Q: A phenylalanine on a loop of the target, a ChrR-like cupin domain-containing protein from Pseudomonadota, sits against a 64-residue minibinder.

The target sequence is: MAATTPDLPGIDKLTPLATRYVDIDRLPWRPTRWPGIRMKVLLEDKASGLTTLLMRWDPGAALPFHEHARIEQTYVLEGRLVDDEGEITAGNYAWRPQGSRHVARTPDGALMIAFFLEPNRFFDDEAPKVRRAPARRRRTPARPARPRAKSKRRT

The starting binder is: SLSREELLDYLKDALGKMYKQAAKDGPRAQEQVRKILEKHAEEYNFTPEEVAQIEQAMEEYLRQ

Folding the sequences together gives this model.
Amino acid sequence: MAATTPDLPGIDKLTPLATRYVDIDRLPWRPTRWPGIRMKVLLEDKASGLTTLLMRWDPGAALPFHEHARIEQTYVLEGRLVDDEGEITAGNYAWRPQGSRHVARTPDGALMIAFFLEPNRFFDDEAPKVRRAPARRRRTPARPARPRAKSKRRT
Amino acid sequence: SLSREELLDYLKDALGKMYKQAAKDGPRAQEQVRKILEKHAEEYNFTPEEVAQIEQAMEEYLRQ
Repeated sequence: MAATTPDLPGIDKLTPLATRYVDIDRLPWRPTRWPGIRMKVLLEDKASGLTTLLMRWDPGAALPFHEHARIEQTYVLEGRLVDDEGEITAGNYAWRPQGSRHVARTPDGALMIAFFLEPNRFFDDEAPKVRRAPARRRRTPARPARPRAKSKRRT
Repeated sequence: SLSREELLDYLKDALGKMYKQAAKDGPRAQEQVRKILEKHAEEYNFTPEEVAQIEQAMEEYLRQ
């Protein structure tokens, strides 16, 4: 019901059951809270957390330690996405079980589509932030990761 | 949820494995893994001693 493509031109004029055909080139790149990782939002439902992103990772970019709150699916279009277990190369796919945890990186850069049933959980569990200038940030030790009744327990 | 100590133990293992993987790709890739540690240290306010323990683990994995 609340699902949308927030930057798609003309989306407000579509009937509720119409297909949302998305011309990728007409969507803007948005920054993420992590330097070197940008995204285009293909699908977003803020009520459920359902999200599909096209992600561009610059060479050497990494997503810091995180837990997959639900199954996360990734299809790599260019380059490779690497963690301590292995890698996803261009043209290939992986899915991450609920509760799995890792750091992900890309040595040479990557382009991928990522599908989330809910947002990833980071150690301090801060909400993703709109575009940021590079800035040093002090983390307080008292700020816990956010275990919520709605979140799945890790195993 | 994960405690700070559990995060540090996890990073020793994960960054250790990744540092060893990166050796196959050369010094640039190993430096990328060191920068990942640096970013975690900044984000989560690791002490120099905590950073040194993780760096030691990375070197130990490299020797295996």

How do they meet?

A: That residue, target Phe65, touches binder Leu2, Leu7 and Tyr10. The binder's first helix continues past target Asp84, and its second crosses target Arg105. All structures and outcomes here are computed, and would need experiments to confirm them.

Q: Each step alters the best design so far. Binder Ser3, in the opening loop, grazes target Phe123, and Val33, in the second helix, rests on target Arg105. Could S3A/V33W boost binding?

A: No, predicted binding falls sharply, with no reliable pose. Tryptophan may be too bulky there, though neither replacement is tested alone.

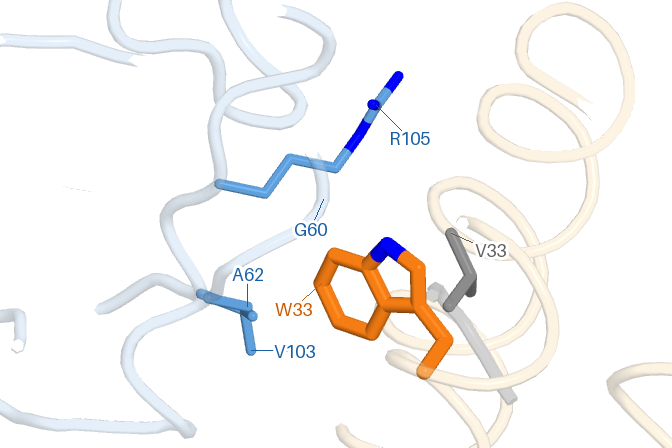
V33W near target Ala62 and Arg105, with the old side chain gray, the new one orange and target residues blue. Only one of the repeated predictions is pictured each time, with dashes for its possible hydrogen bonds; the text goes by what most predictions agree on, which may be fewer bonds.

Q: Gln21, in the first helix, hydrogen-bonds to the target backbone at Asp83 and Asp84. What does Q21M do to recognition?

A: Predicted recognition improves, and the replacement is kept. Met21 lies against target Asp84, while binder His40 loses its contact with target Val103. Perhaps the old hydrogen bonds barely repay the cost of displacing water.

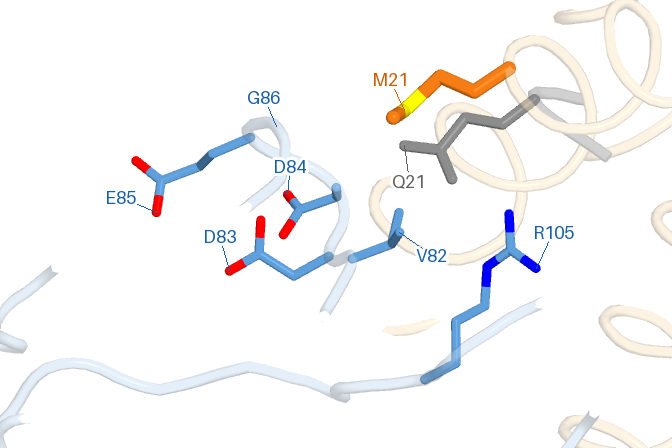
Q21M beside target Asp83 and Asp84.

Q: Leu7, in the first helix, touches target Phe65 and Phe123, and binder Val33 meets target Arg105. How does L7I/V33P affect the favourability of binding?

A: It drops steeply in the prediction, leaving no dependable pose. Proline probably disrupts the second helix, but the isoleucine may contribute.

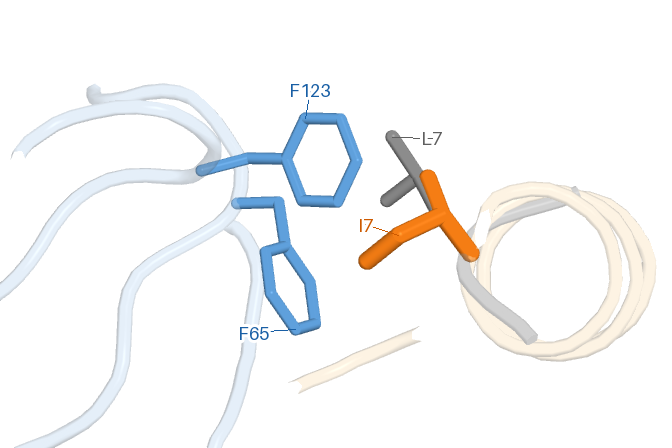
L7I overlaid on the earlier pose, with target Phe65 and Phe123.

Q: Could L7A alone, at that same aromatic contact, strengthen binding?

A: No, it is expected to weaken binding greatly, and no clear complex emerges. Alanine is probably too short to cover the target's rings.

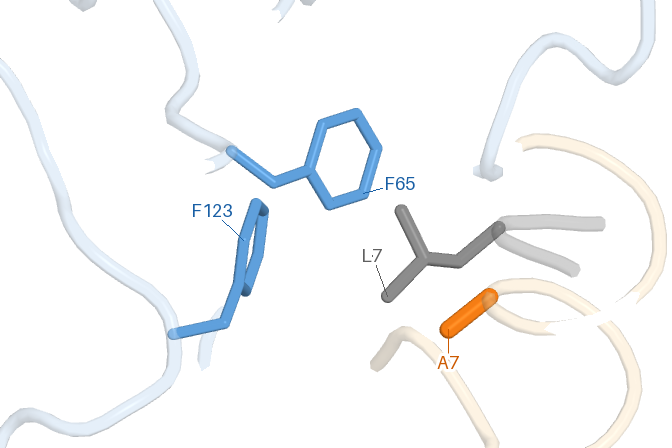
L7A beside target Phe65 and Phe123.

Q: His40, in the second helix, touches target Pro64 and hydrogen-bonds to the backbone of target Phe65. How does recognition respond to H40G?

A: Modelled recognition suffers badly, and the binder's placement becomes uncertain. Glycine removes the side chain and tends to loosen helices; either could matter.

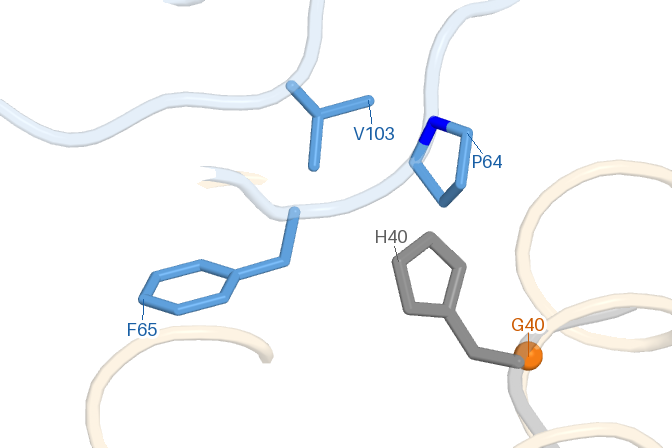
H40G overlaid on the earlier pose, with target Pro64 and Phe65.

Q: Tyr10, in the first helix, contacts target Phe65 and His102 and hydrogen-bonds to the backbone of target Val103. Is binding more or less favourable with Y10L?

A: Far less, by prediction, with no trustworthy pose. Leucine offers neither a flat ring nor a polar tip, and this spot may need at least one.

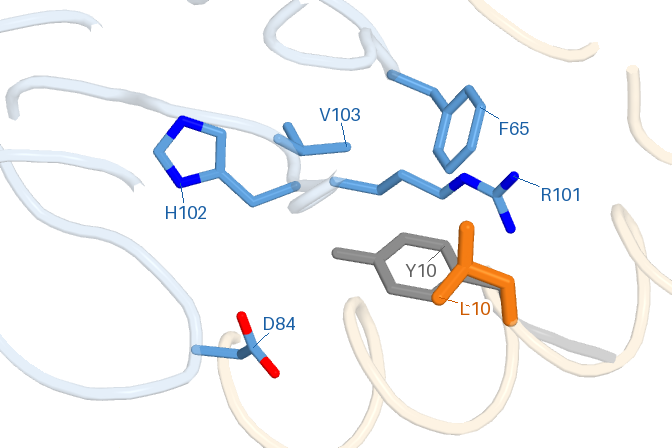
Y10L overlaid on the earlier pose, with target Phe65, His102 and Val103.

Q: Leu2, in the opening loop, touches target Phe65, Arg101 and Phe123; Glu42, in the binder's second helix, has no lasting target contact. Could L2Y/E42Q raise affinity?

A: No, predicted affinity falls. Tyr2 keeps those neighbours and adds hydrogen bonds to the target backbone at Phe122 and Phe123. Binder Glu43 now approaches target Asp124, so repulsion may offset the gain, but neither replacement can be singled out.

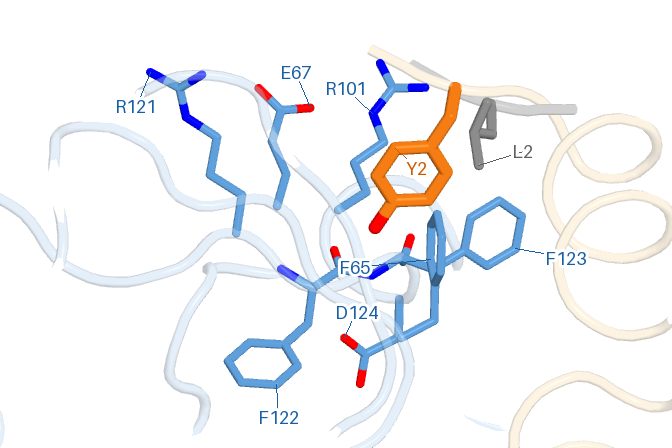
L2Y among target Phe65, Arg101, Phe122 and Phe123.

Q: Asp25, in the first helix, forms a salt bridge with target Arg80. Can you explain the effect of D25P on recognition?

A: Computed recognition suffers severely, with no credible pose. Proline cannot pair with arginine and may also distort the helix.

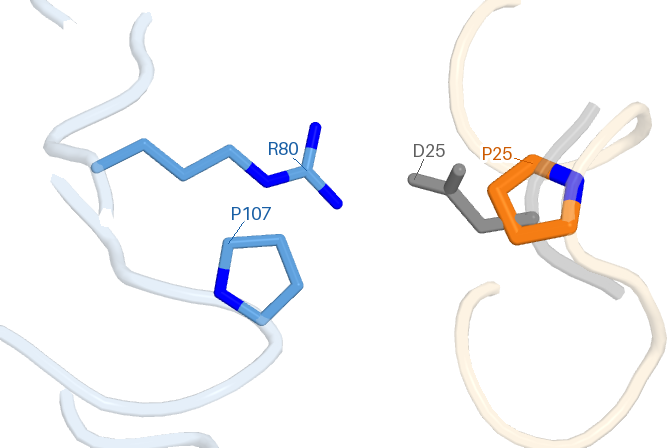
D25P overlaid on the earlier pose, with target Arg80 and Pro107.

Q: In the second helix, Ala29 brushes target Arg105, and Glu43 currently pairs with target Arg143. How does A29D/E43M affect the favourability of binding?

A: It goes up in the prediction, and both replacements carry forward. The pose shifts: Asp29 forms a salt bridge with target Arg105, and Met43 settles against target Trp34 and Pro64. Charge pairing and nonpolar packing could each help, in unknown shares.

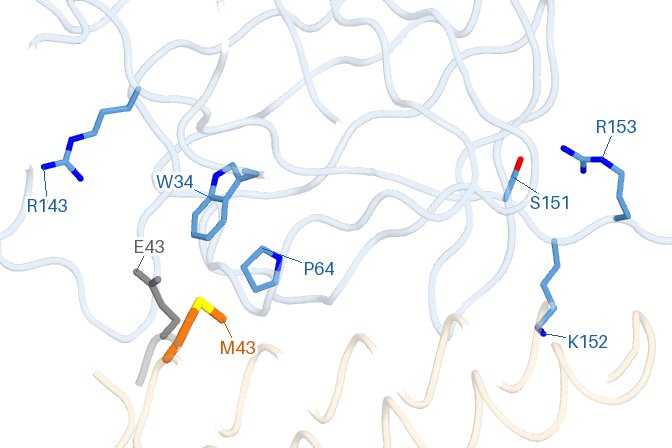
E43M with target Trp34, Pro64 and Arg143.

Q: Arg28, also in the second helix, makes a salt bridge with target Asp108. Could R28Y tighten binding?

A: No, modelled binding is much weaker. The binder moves, and Tyr28 only skims target Pro107. A neutral ring apparently cannot stand in for the charge pair.

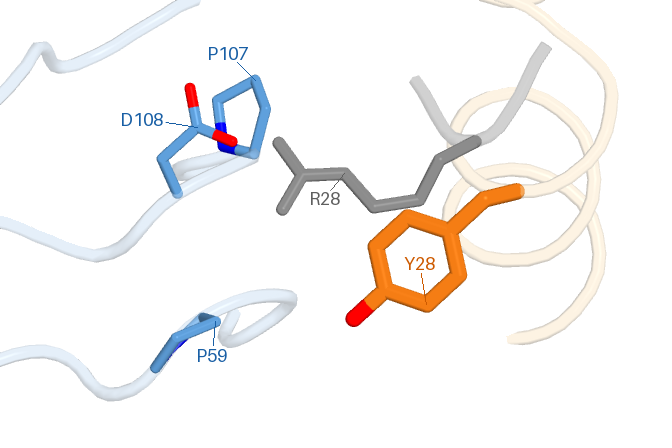
R28Y near target Pro107 and Asp108.

Q: Nearby, binder Gln32 touches target Gly60 and Pro107, hydrogen-bonding to the latter's backbone and to target Arg105. What happens to recognition with Q32T?

A: It is predicted to suffer greatly. Thr32 keeps only the Arg105 bond, and binder Arg28 loses its salt bridge. Threonine probably lacks the reach to span this site.

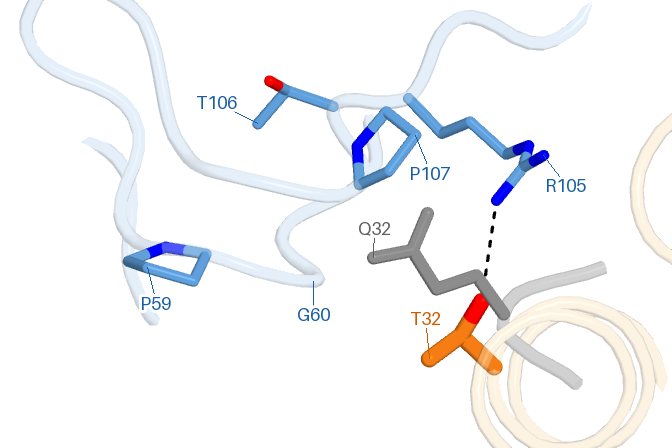
Q32T with target Gly60, Arg105 and Pro107.

Q: Binder Leu7 still lies against target Phe65 and Phe123. How favourable is binding with L7V?

A: Less favourable, as computed. Val7 hardly reaches either ring, although binder Leu11 picks up contact with Phe65. As with alanine, a shorter side chain seems to fill the space poorly.

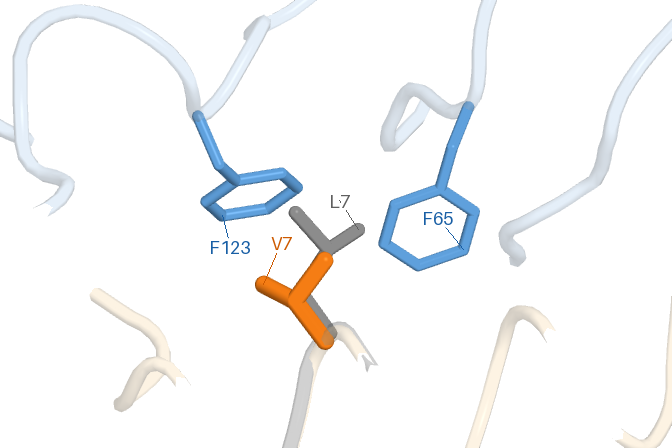
L7V near target Phe65 and Phe123, with the old binder overlaid on the new pose.

Q: Binder Tyr10 touches target Phe65 and His102, and now hydrogen-bonds to the backbone of target Arg101. Could Y10F boost binding?

A: No, predicted binding stays about level, so tyrosine remains. Phe10 touches all three without the hydrogen bond, suggesting the hydroxyl is dispensable. Target Asp84 loses packing from binder Lys17 and Met21, but also the nearby like charge of binder Asp13.

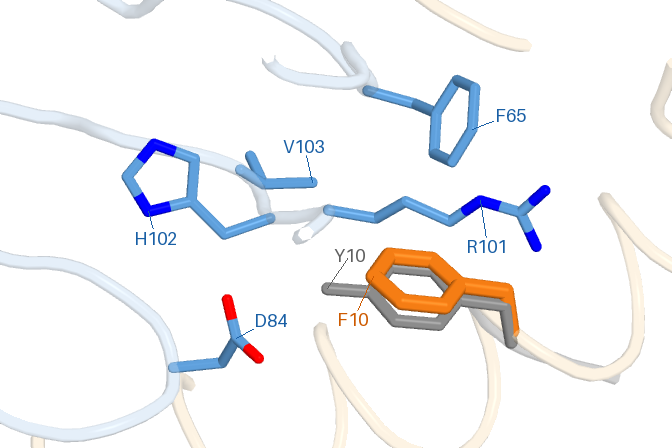
Y10F among target Phe65, Arg101 and His102.

Q: Binder Leu2 meets target Phe65, Arg101 and Phe123. How does L2V bear on recognition?

A: Modelled recognition looks essentially the same, and leucine stays. In a shifted pose, Val2 still touches both phenylalanines, which may suffice. Some contacts elsewhere disappear, while binder Met43 and Tyr44 gain others with target Asp124.

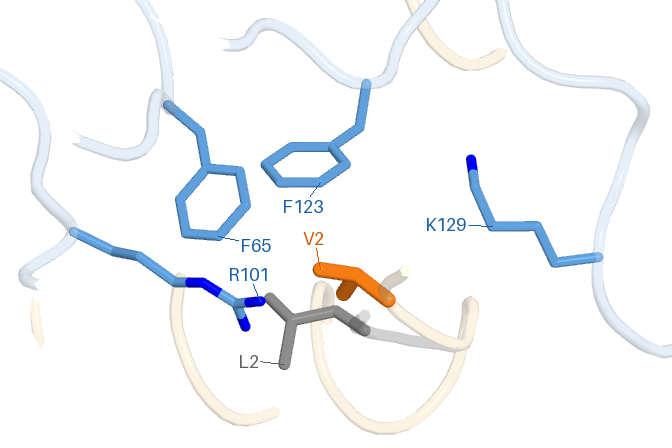
L2V near target Phe65, Arg101 and Phe123, with the old binder overlaid on the new pose.

Q: Lys39, in the second helix, only grazes target Pro35. Does K39E change how favourable binding is?

A: Hardly at all in the prediction, and it is not kept. Glu39 finds no steady partner, so charge at this peripheral position probably matters little.

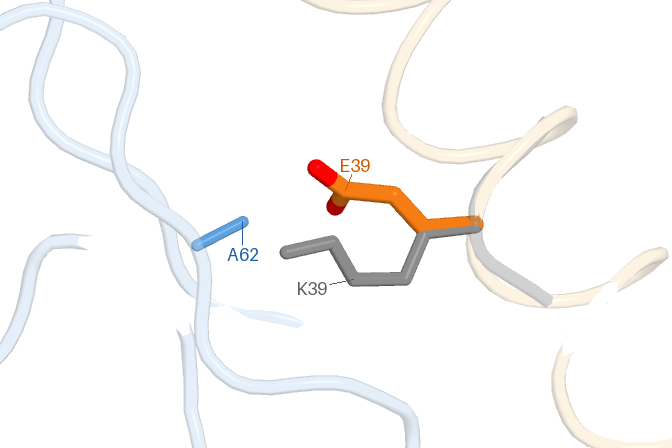
K39E with target Ala62, the old binder overlaid on the new pose.

Q: In the first helix, Ala14 touches target Asp84, while Met18 spans target Asp83, Asp84, Val103 and Arg105. Could A14Q/M18T increase affinity?

A: No, expected affinity drops. In a shifted pose, Gln14 reaches target Phe65 and His102 and hydrogen-bonds to Asp84 and the Val103 backbone, but Thr18 retains only Arg105. Losing methionine's broad coverage may outweigh the gains, though the paired replacements leave that open.

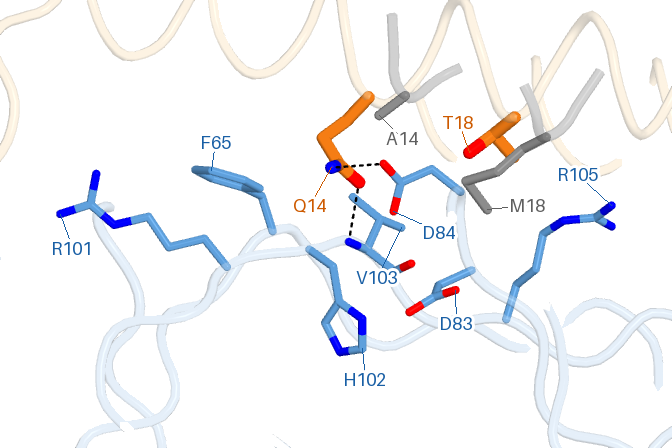
A14Q/M18T with target Phe65, Asp84, Val103 and Arg105.

Q: Binder Gln32 still links target Gly60, Arg105 and Pro107. What does Q32H mean for recognition?

A: Predicted recognition suffers. His32 touches only Gly60, and both hydrogen bonds are gone. Like threonine, histidine seems unable to match glutamine's flexible reach and amide geometry.

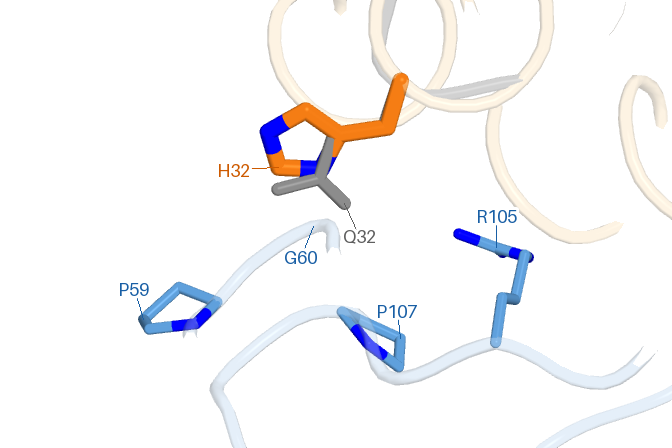
Q32H near target Gly60, Arg105 and Pro107, with the old binder overlaid on the new pose.

Q: Binder Ala14 rests only on target Asp84. How is the favourability of binding affected by A14I?

A: It rises in the prediction, and the replacement is kept. Ile14 adds target Phe65, His102 and Val103, and binder Leu11 also reaches Phe65, though binder Leu7 loses target Phe123. The larger nonpolar side chain plausibly fills space that alanine leaves empty. Glutamine reaches there too, but its effect cannot be separated from that of M18T.

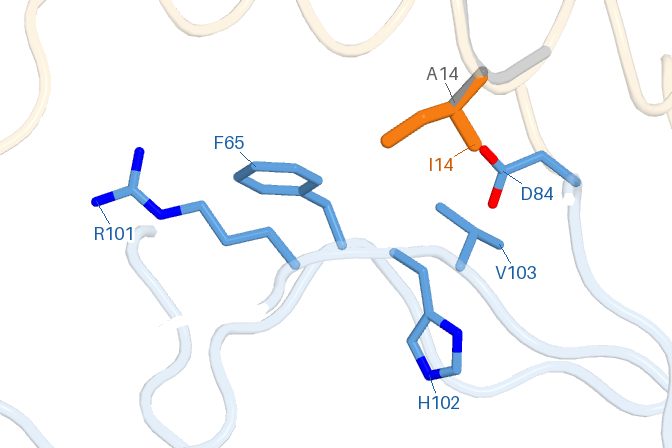
A14I among target Phe65, Asp84, His102 and Val103, with the old binder overlaid on the new pose.

Q: Binder Tyr10 now lies against target Phe65 and Arg101, hydrogen-bonding to the latter. Could Y10E strengthen binding?

A: No, computed binding stays roughly level, so tyrosine is retained. The pose shifts, and Glu10 keeps touching Phe65 while forming a salt bridge with Arg101. That pairing may compensate for the ring in a way leucine cannot, although the leucine result comes from an earlier design.

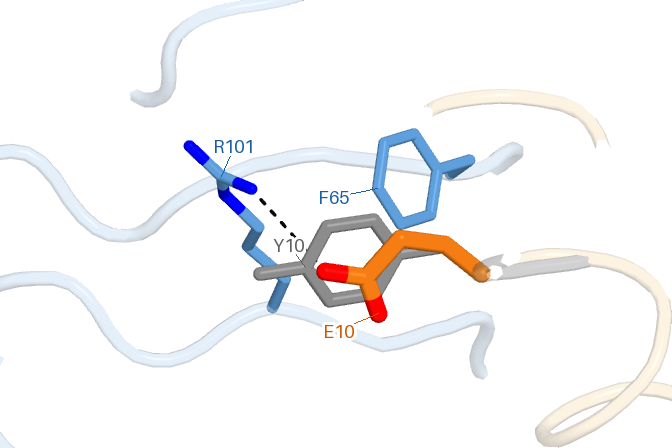
Y10E near target Phe65 and Arg101, with the old binder overlaid on the new pose.

Q: Which design comes out best overall?

A: The one carrying A14I/Q21M/A29D/E43M, predicted to be far better than the start, with a confidently modelled interface.

Its sequence is: SLSREELLDYLKDILGKMYKMAAKDGPRDQEQVRKILEKHAEMYNFTPEEVAQIEQAMEEYLRQ

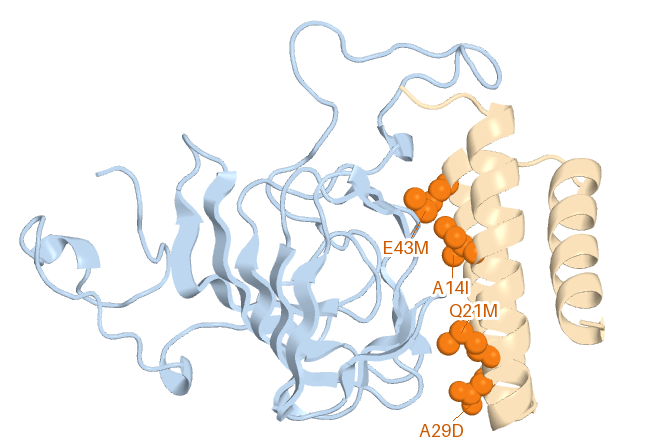
The final complex, with the target pale blue, the binder pale orange and side chains that differ from the start as orange spheres.

Q: What does this target want from a binder?

A: The predictions favour nonpolar coverage from target Phe65 across to Asp84, supplied by binder Leu7, Ile14, Met21 and probably Met18. Binder position 10 accepts an aromatic ring or a glutamate that pairs with target Arg101, while position 2 tolerates valine and position 39 a charge reversal.

They also favour well-placed polar partners: binder Asp25 for target Arg80, binder Arg28 for target Asp108, binder Gln32 for target Arg105 and Pro107, and binder His40 for the backbone of target Phe65. Binder Asp29 and Met43 are favoured together, one facing target Arg105 and the other target Trp34 and Pro64.

They argue against shortening binder Leu7, placing leucine at position 10, or giving up Arg28 or Gln32. Designs with proline or glycine at the helical contacts tried also fare poorly, as do the paired replacements that put large rings at positions 2 and 33. Extra hydrogen bonds alone do not ensure better predicted binding.